# Tuning a nanobody against a Legionellaceae isomerase

The starting design is a nanobody (VHH) that sits against a largely helical face of its target, 5-carboxymethyl-2-hydroxymuconate isomerase from Legionellaceae.

Target sequence: MPHLILECSQDIHAHIDFKALFRIFHELLAEQLPTQITNCKSRVIVFDQTYAGSQCASYTHLHLTIKIMPGRAAALKQTITQQILRLLDETIKKLAVKHATISVEMIDLADNYVKLNG

Starting nanobody: QVQLQESGGGLVQAGGSLRLSCAASGSIAGALQVGWYRQAPGKQRELVAAIYSKGVTNYANSVKGRFTISRDNAANTVYLQMNSLKPEDTAVYYCNVAYLRGASGLSDYWGQGTQVTVSS

Folding the sequences together gives this model.
């Protein structure tokens, strides 16, 4: 059910242990939504073409989209996204990157969401 | 709790070398990052070198080619080999180990620092 899609710029992707990071995110979601941890699935998409605003064409960028079944309160979703944002920020700060943008959103899966085999 | 103890600092002439060591009281194998920072008087603490959990390294531009970070996970020790030292390398050098401990976030541990003084 929870799908975690992390968009990550190429300049930092080799420095991050995504499996360790996603394990923590899955444990957080399993406890706080709640959900079964076996429902959580994560992946990273690495990109190398960036443009931000009217400035430099290359930025360090992370965007995490978390898709969940409908029915959780907005305040809960905001609490969880803020915690995950903090974890991402702390990880990126250790990379000593000058210009990083990080965003997290949690959205409801569509009513037509279906899956096969578990 | 992880305690960190730096050693190997001291006074050295420009062009010389020093090797810093940082002994950890616990395992560093699972750390998100092990690293060395430095702080000169009146300046902010800055990253010098780091090793991330997958072995990738990062160096400040001012030390690339002169400094080498390494670690010995069996000994829970982090090293900084500093070659071709310059007076601007004069600072207190701090060992740092960071863990990502789940929902509670990043746990940062710092040593007390070791003074490196490079005379001209």
């Amino acid at each position: 059910m929870p799908h975690l899609i992390l968009e990550c710029s190429q300049d930092i992707h080799a420095h991050i242990d995504f499996k360790a990071l996603f394990r923590i995110f899955h444990e957080l979601l399993a406890e706080q939504l709640p959900t079964q941890i076996t429902n959580c699935k994560s992946r990273v998409i690495v990109f190398d073409q960036t443009y931000a605003g009217s400035q430099c064409a290359s930025y360090t960028h992370l965007h995490l989209t978390i898709k969940i079944m409908p029915g959780r309160a907005a305040a809960l979703k905001q609490t969880i996204t803020q915690q995950i944002l903090r974890l991402l920020d702390e990880t990126i700060k250790k990379l000593a990157v000058k210009h990083a943008t990080i965003s997290v959103e949690m959205i409801d899966l569509a009513d037509n969401y279906v899956k096969l085999n578990g | 709790q992880v305690q960190l103890q730096e050693s190997g600092g001291g006074l050295v002439q420009a062009g010389g070398s020093l090797r810093l060591s940082c002994a950890a009281s616990g395992s560093i194998a699972g750390a998100l990052q092990v690293g060395w920072y430095r702080q000169a008087p009146g300046k902010q603490r800055e990253l010098v070198a780091a090793i991330y959990s997958k072995g990738v390294t990062n160096y400040a531009n001012s030390v690339k080619g002169r400094f080498t970070i390494s670690r010995d996970n069996a000994a829970n020790t982090v090293y900084l080999q500093m070659n071709s030292l310059k007076p601007e390398d004069t600072a207190v050098y701090y060992c740092n180990v960071a863990y990502l401990r789940g929902a509670s976030g990043l746990s940062d541990y710092w040593g007390q620092g070791t003074q490196v003084t490079v005379s001209s």

Residues are numbered sequentially along each chain, not by an antibody scheme. The nanobody's CDR2 loop lies against target Ala14, His15, Asp17, Lys94 and Leu95, while CDR3 reaches target Ile24, Leu28, Glu90 and Lys94. CDR1 touches that same lysine. All structures and outcomes here are computed, and none has been confirmed by experiment.

Each candidate makes one substitution in the parent, the best design so far.

## 1. Gly105 to arginine

Problem: Nanobody Gly105, in CDR3, only grazes target Leu87 and Glu90. What happens with arginine in place of Gly105?

Solution: Predicted binding is greatly reduced, and the candidate has no reliable placement on the target. Arginine could in principle pair with the glutamate, but the loop may need glycine's small size or flexibility.

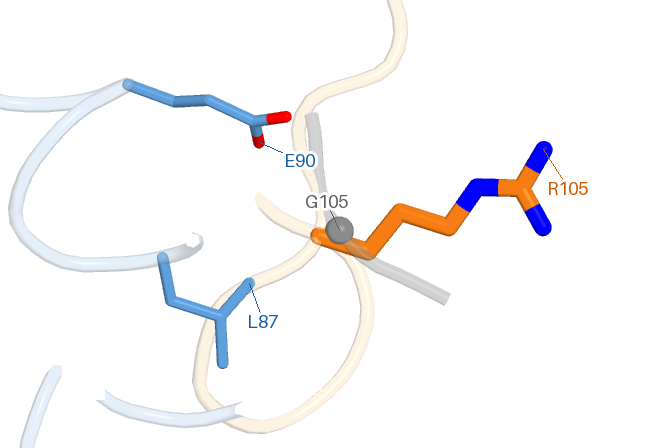
Arginine (orange) in place of Gly105 (gray), laid onto the parent's pose, with target Leu87 and Glu90 in blue. The close-ups each come from a single predicted structure, whose polar contacts are dashed; the text counts only contacts that most of the models share.

## 2. Asn58 to methionine

Problem: In CDR2, Asn58 hydrogen-bonds to the backbone of target Leu95. How does methionine in place of Asn58 fare?

Solution: It comes out far behind in the prediction, with no trustworthy pose. Methionine lacks asparagine's amide, so losing the hydrogen bond is a plausible cause.

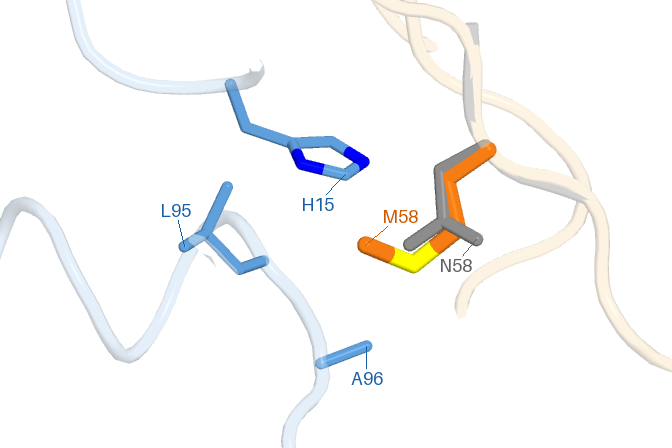
Methionine in place of Asn58, overlaid on the parent's pose beside target His15, Leu95 and Ala96.

## 3. Leu106 to glutamate

Problem: CDR3's Leu106 rests against target Glu90 and Lys94, and its backbone hydrogen-bonds to that glutamate. What does glutamate in place of Leu106 do?

Solution: Predicted affinity decreases sharply, and the binding geometry becomes uncertain. The substitution probably sacrifices nonpolar packing while bringing a negative charge close to target Glu90.

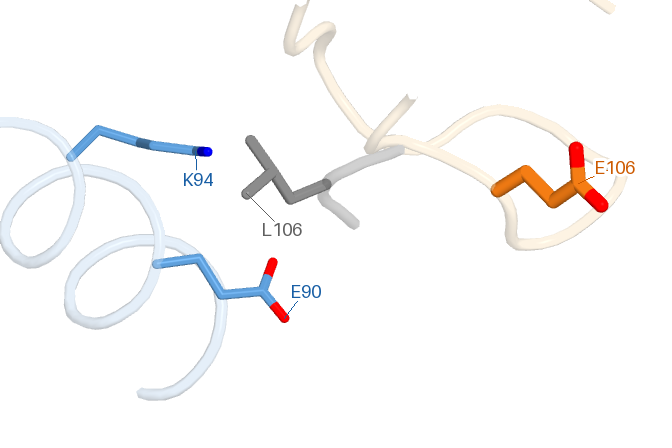
Glutamate in place of Leu106, superimposed on the parent's pose with target Glu90 and Lys94.

## 4. Leu106 to isoleucine

Problem: The parent still sets leucine against target Glu90 and Lys94. What about isoleucine in place of Leu106?

Solution: This is predicted to be deleterious, though less so than glutamate, and no dependable pose emerges. Isoleucine is also hydrophobic but branches closer to the backbone, which suggests that shape matters here too.

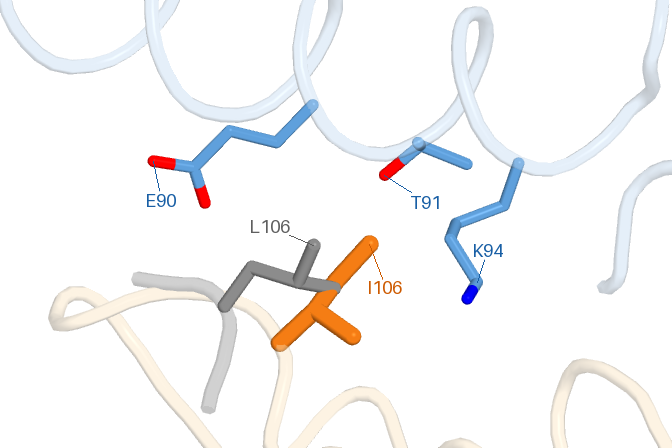
Isoleucine in place of Leu106, near target Glu90, Thr91 and Lys94.

## 5. Leu100 to glutamate

Problem: Leu100 of CDR3 leans on target Ile24. What follows from glutamate in place of Leu100?

Solution: The candidate falls far behind in the prediction and cannot be placed with confidence. The target is mostly nonpolar here, so a carboxylate would likely shed water with little compensation.

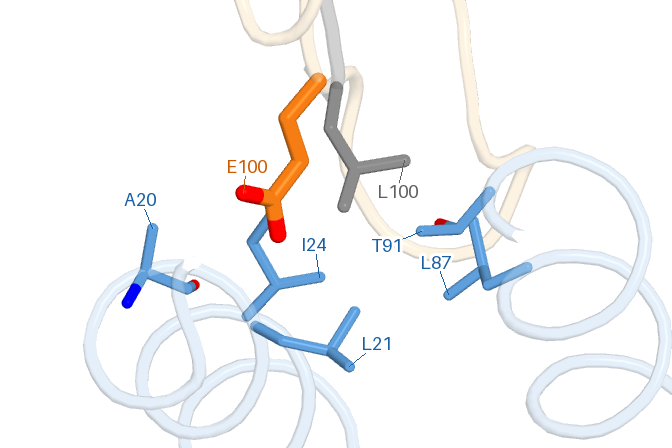
Glutamate in place of Leu100, laid onto the parent's pose among target Ala20, Leu21, Ile24, Leu87 and Thr91.

## 6. Gly105 to histidine

Problem: Nanobody Gly105 makes only glancing contact with target Leu87 and Glu90. How does histidine in place of Gly105 compare?

Solution: Predicted affinity decreases steeply, leaving no credible pose. Two differently shaped side chains have now fared similarly, hinting at a tight space or a backbone conformation that favors glycine.

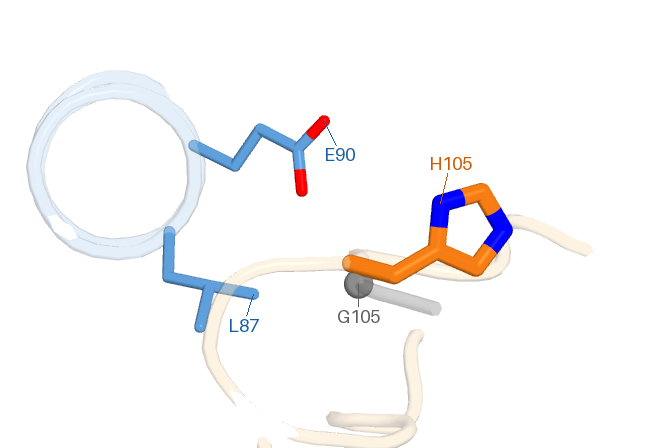
Histidine in place of Gly105, overlaid on the parent's pose by target Leu87 and Glu90.

## 7. Asp108 to tyrosine

Problem: Asp108 in CDR3 forms a salt bridge with target Lys94. What is the effect of tyrosine in place of Asp108?

Solution: It is predicted to be strongly deleterious, and the arrangement of the complex is unclear. A bulky, neutral ring cannot supply the lysine's countercharge, which probably contributes to the loss.

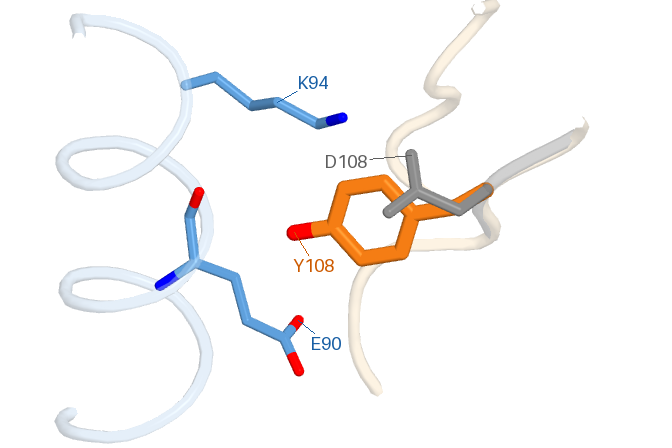
Tyrosine in place of Asp108, superimposed on the parent's pose with target Glu90 and Lys94.

## 8. Asn58 to valine

Problem: Nanobody Asn58 offers a hydrogen bond to the backbone of target Leu95. What happens with valine in place of Asn58?

Solution: Predicted binding is much reduced, with no reliable pose, so the starting design remains the parent. Long and short nonpolar replacements both do poorly, consistent with a need for the polar amide in this design.

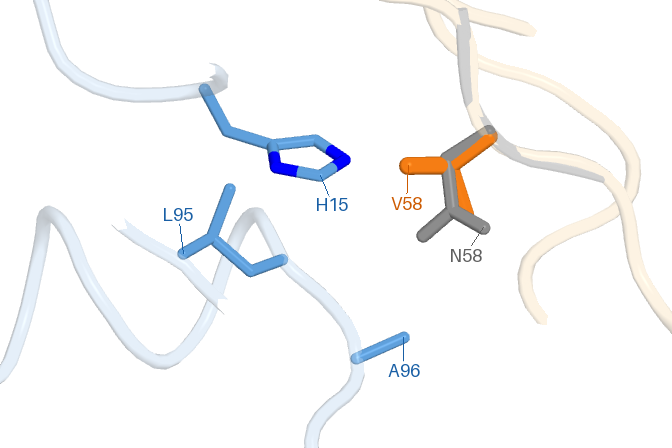
Valine in place of Asn58, laid onto the parent's pose near target His15, Leu95 and Ala96.

## 9. Gly102 to serine

Problem: CDR3's Gly102 just brushes target Ile24 and Leu87. How does serine in place of Gly102 fare?

Solution: It comes out far ahead in the prediction, and this candidate becomes the parent. Serine itself still hardly meets the target. However, nanobody Leu100 gains packing against target Ala20 and Leu87, and the backbone of nanobody Ala103 hydrogen-bonds to target Gln83. Being less flexible than glycine, serine may settle the loop into a shape that seats its neighbors better.

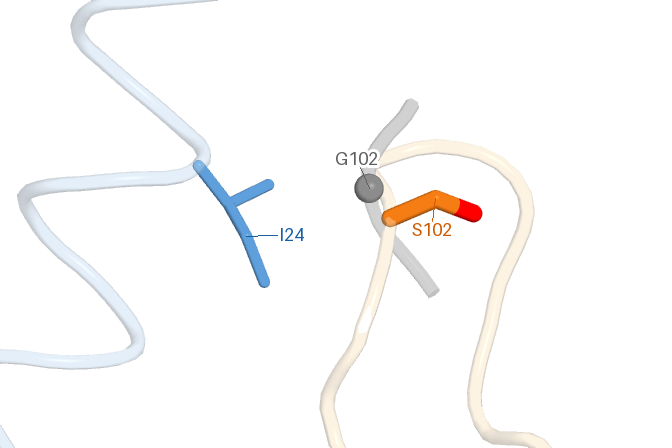
Serine in place of Gly102, beside target Ile24.

## 10. Val56 to alanine

Problem: Val56 of CDR2 lies against target Ala14 and His15. What does alanine in place of Val56 do?

Solution: Predicted binding is essentially unchanged, and the parent keeps valine. Alanine touches the same residues, so valine's extra carbons appear to add little.

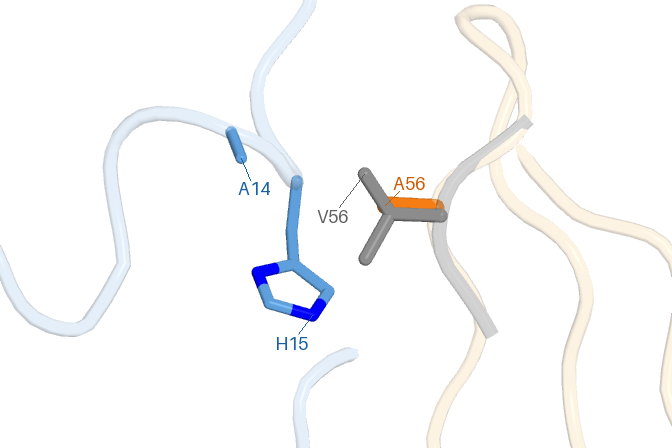
Alanine in place of Val56, with target Ala14 and His15.

## 11. Gln33 to phenylalanine

Problem: In CDR1, Gln33 packs against target Lys94. What comes of phenylalanine in place of Gln33?

Solution: Predicted affinity increases, and Phe33 is carried forward. The ring meets the same lysine and may offer its hydrocarbon stem a better surface. Nanobody Ser53 also gains a hydrogen bond to target Asp17, so some of the benefit could be indirect.

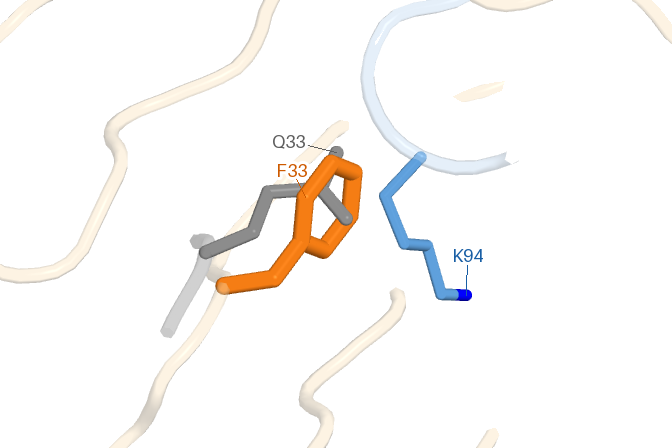
Phenylalanine in place of Gln33, next to target Lys94.

## 12. Asp108 to glutamate

Problem: Nanobody Asp108 pairs its charge with target Lys94. How does glutamate in place of Asp108 compare?

Solution: The candidate comes out behind in the prediction, so aspartate stays. The salt bridge survives, and nanobody Tyr37 gains a hydrogen bond to the lysine. But nanobody Tyr52 loses both its packing against that lysine and its hydrogen bond to the lysine's backbone, while nanobody Leu47 parts from target Ala96. The longer acid seems to preserve the charge pair at the expense of the surrounding fit.

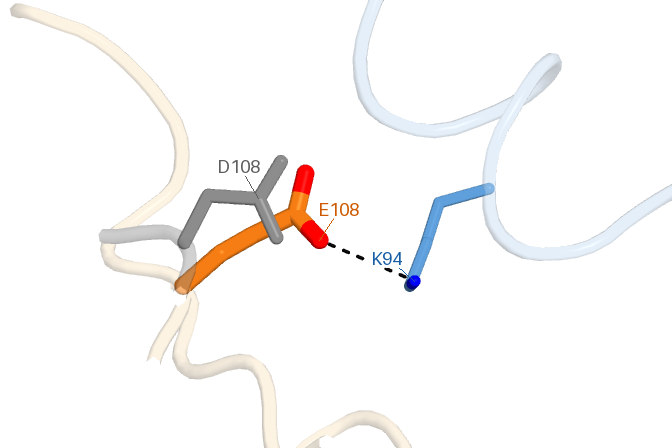
Glutamate in place of Asp108, with target Lys94.

## 13. Val56 to alanine, alongside Phe33

Problem: In the current parent, Val56 touches only target His15. What does alanine in place of Val56 do here?

Solution: The substitution is predicted to be roughly neutral and is not kept. Alanine maintains the contact, and the backbone of nanobody Thr57 adds a hydrogen bond to the same histidine, without evident net benefit.

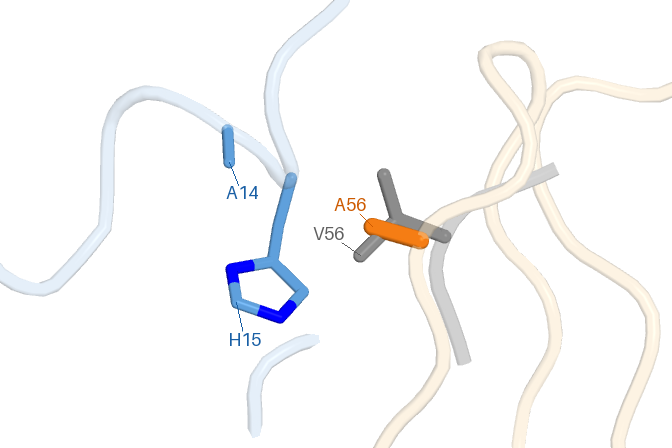
Alanine in place of Val56, near target Ala14 and His15.

## 14. Ser53 to glutamate

Problem: CDR2's Ser53 hydrogen-bonds to target Asp17. What is the effect of glutamate in place of Ser53?

Solution: Predicted binding is reduced, and serine stays. Glutamate finds no lasting partner on the target. Nanobody Leu32 picks up target Thr91, but nanobody Tyr52 stops packing against target Lys94, and the hydrogen bonds from nanobody Asn58 and Ala103 to target Leu95 and Gln83 disappear. Repulsion from target Asp17 may shift the wider interface.

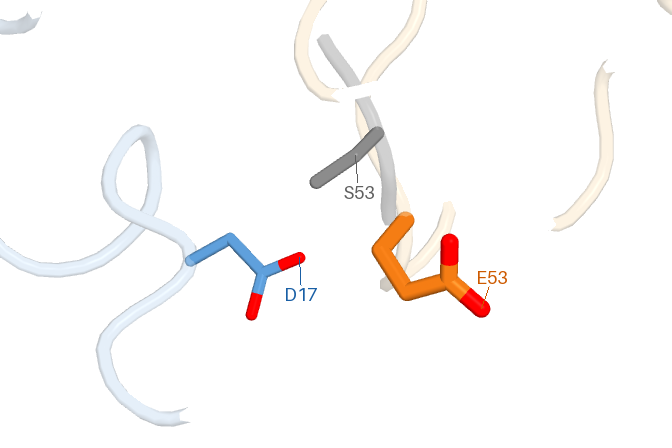
Glutamate in place of Ser53, with target Asp17.

## 15. Ala103 to isoleucine

Problem: Ala103 in CDR3 touches target Leu28 and hydrogen-bonds through its backbone to target Gln83. What happens with isoleucine in place of Ala103?

Solution: Predicted binding is improved, making this candidate the parent. Isoleucine nestles among target Ile24, Phe25, Leu28, Gln83, Ile84 and Leu87. Filling this mostly hydrophobic groove between helices likely outweighs losing the backbone hydrogen bond and the bond from nanobody Ser53 to target Asp17.

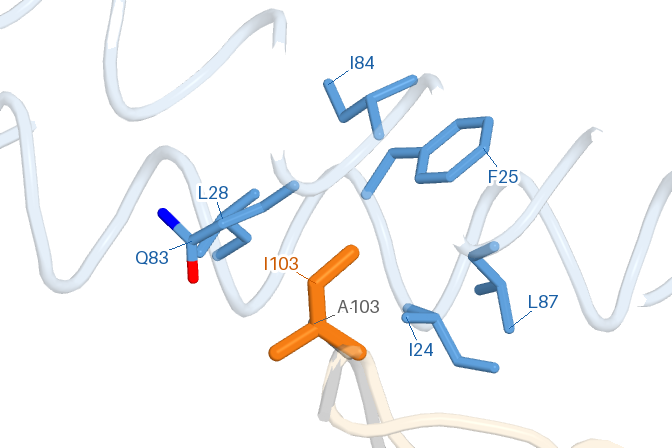
Isoleucine in place of Ala103, among target Ile24, Phe25, Leu28, Gln83, Ile84 and Leu87.

## 16. Val56 to alanine, alongside Ile103

Problem: Nanobody Val56 now contacts both target Ala14 and His15. How does alanine in place of Val56 fare in this parent?

Solution: Predicted affinity stays about level, and valine is retained. Alanine keeps both contacts, while nanobody Lys54 gains a hydrogen bond to the backbone of target His13. Either small side chain apparently suffices.

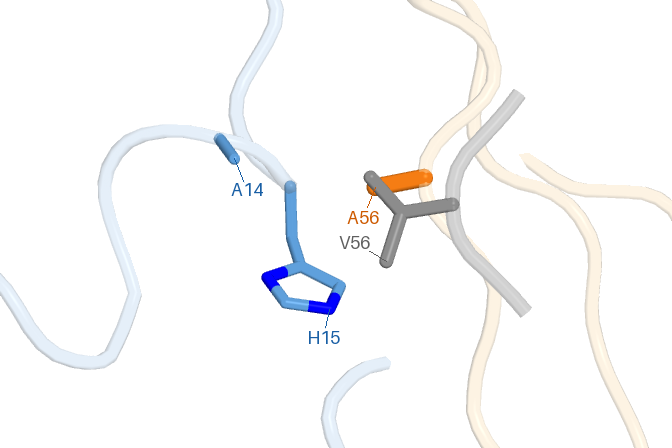
Alanine in place of Val56, beside target Ala14 and His15.

## The resulting design

The best design combines serine in place of Gly102, phenylalanine in place of Gln33 and isoleucine in place of Ala103. It comes out far ahead of the start in the prediction, with a confidently modelled interface.

Final nanobody: QVQLQESGGGLVQAGGSLRLSCAASGSIAGALFVGWYRQAPGKQRELVAAIYSKGVTNYANSVKGRFTISRDNAANTVYLQMNSLKPEDTAVYYCNVAYLRSISGLSDYWGQGTQVTVSS

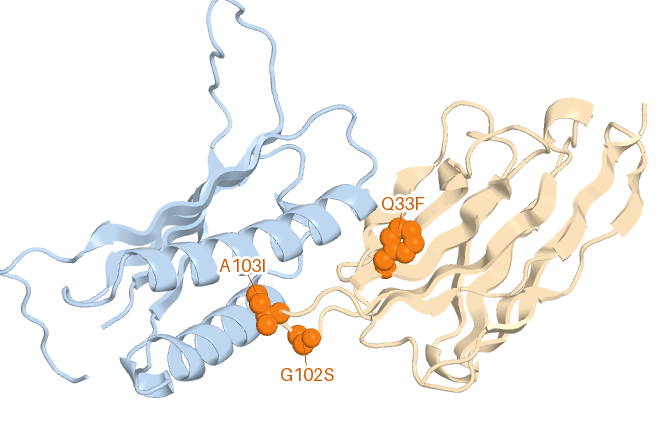
The whole final complex, with the target pale blue, the nanobody pale orange and the side chains that differ from the start as orange spheres.

## What this target wants from a binder

The predictions favor two anchors. One is the target's hydrophobic groove around Ile24 and Leu87, which suits sizeable aliphatic side chains such as nanobody Leu100 and Ile103. Nearby in CDR3, Ser102 and Gly105 are favored despite minimal contact, probably for the loop shape they allow.

The other is target Lys94. Nanobody Phe33, Tyr52 and Leu106 surround it with aromatic and aliphatic surfaces, while nanobody Asn96 supplies a hydrogen bond and Asp108 a short, negatively charged partner. The fit appears exacting, since even conservative substitutions at nanobody positions 106 and 108 reduce predicted binding. Position 56, by contrast, accepts valine or alanine.

On the nanobody, the predictions argue against glutamate at 53, 100 or 106, bulky residues at 105 and removal of the charge at 108. They also disfavor nonpolar replacements for Asn58 in the starting design, although its hydrogen bond is not among the final contacts.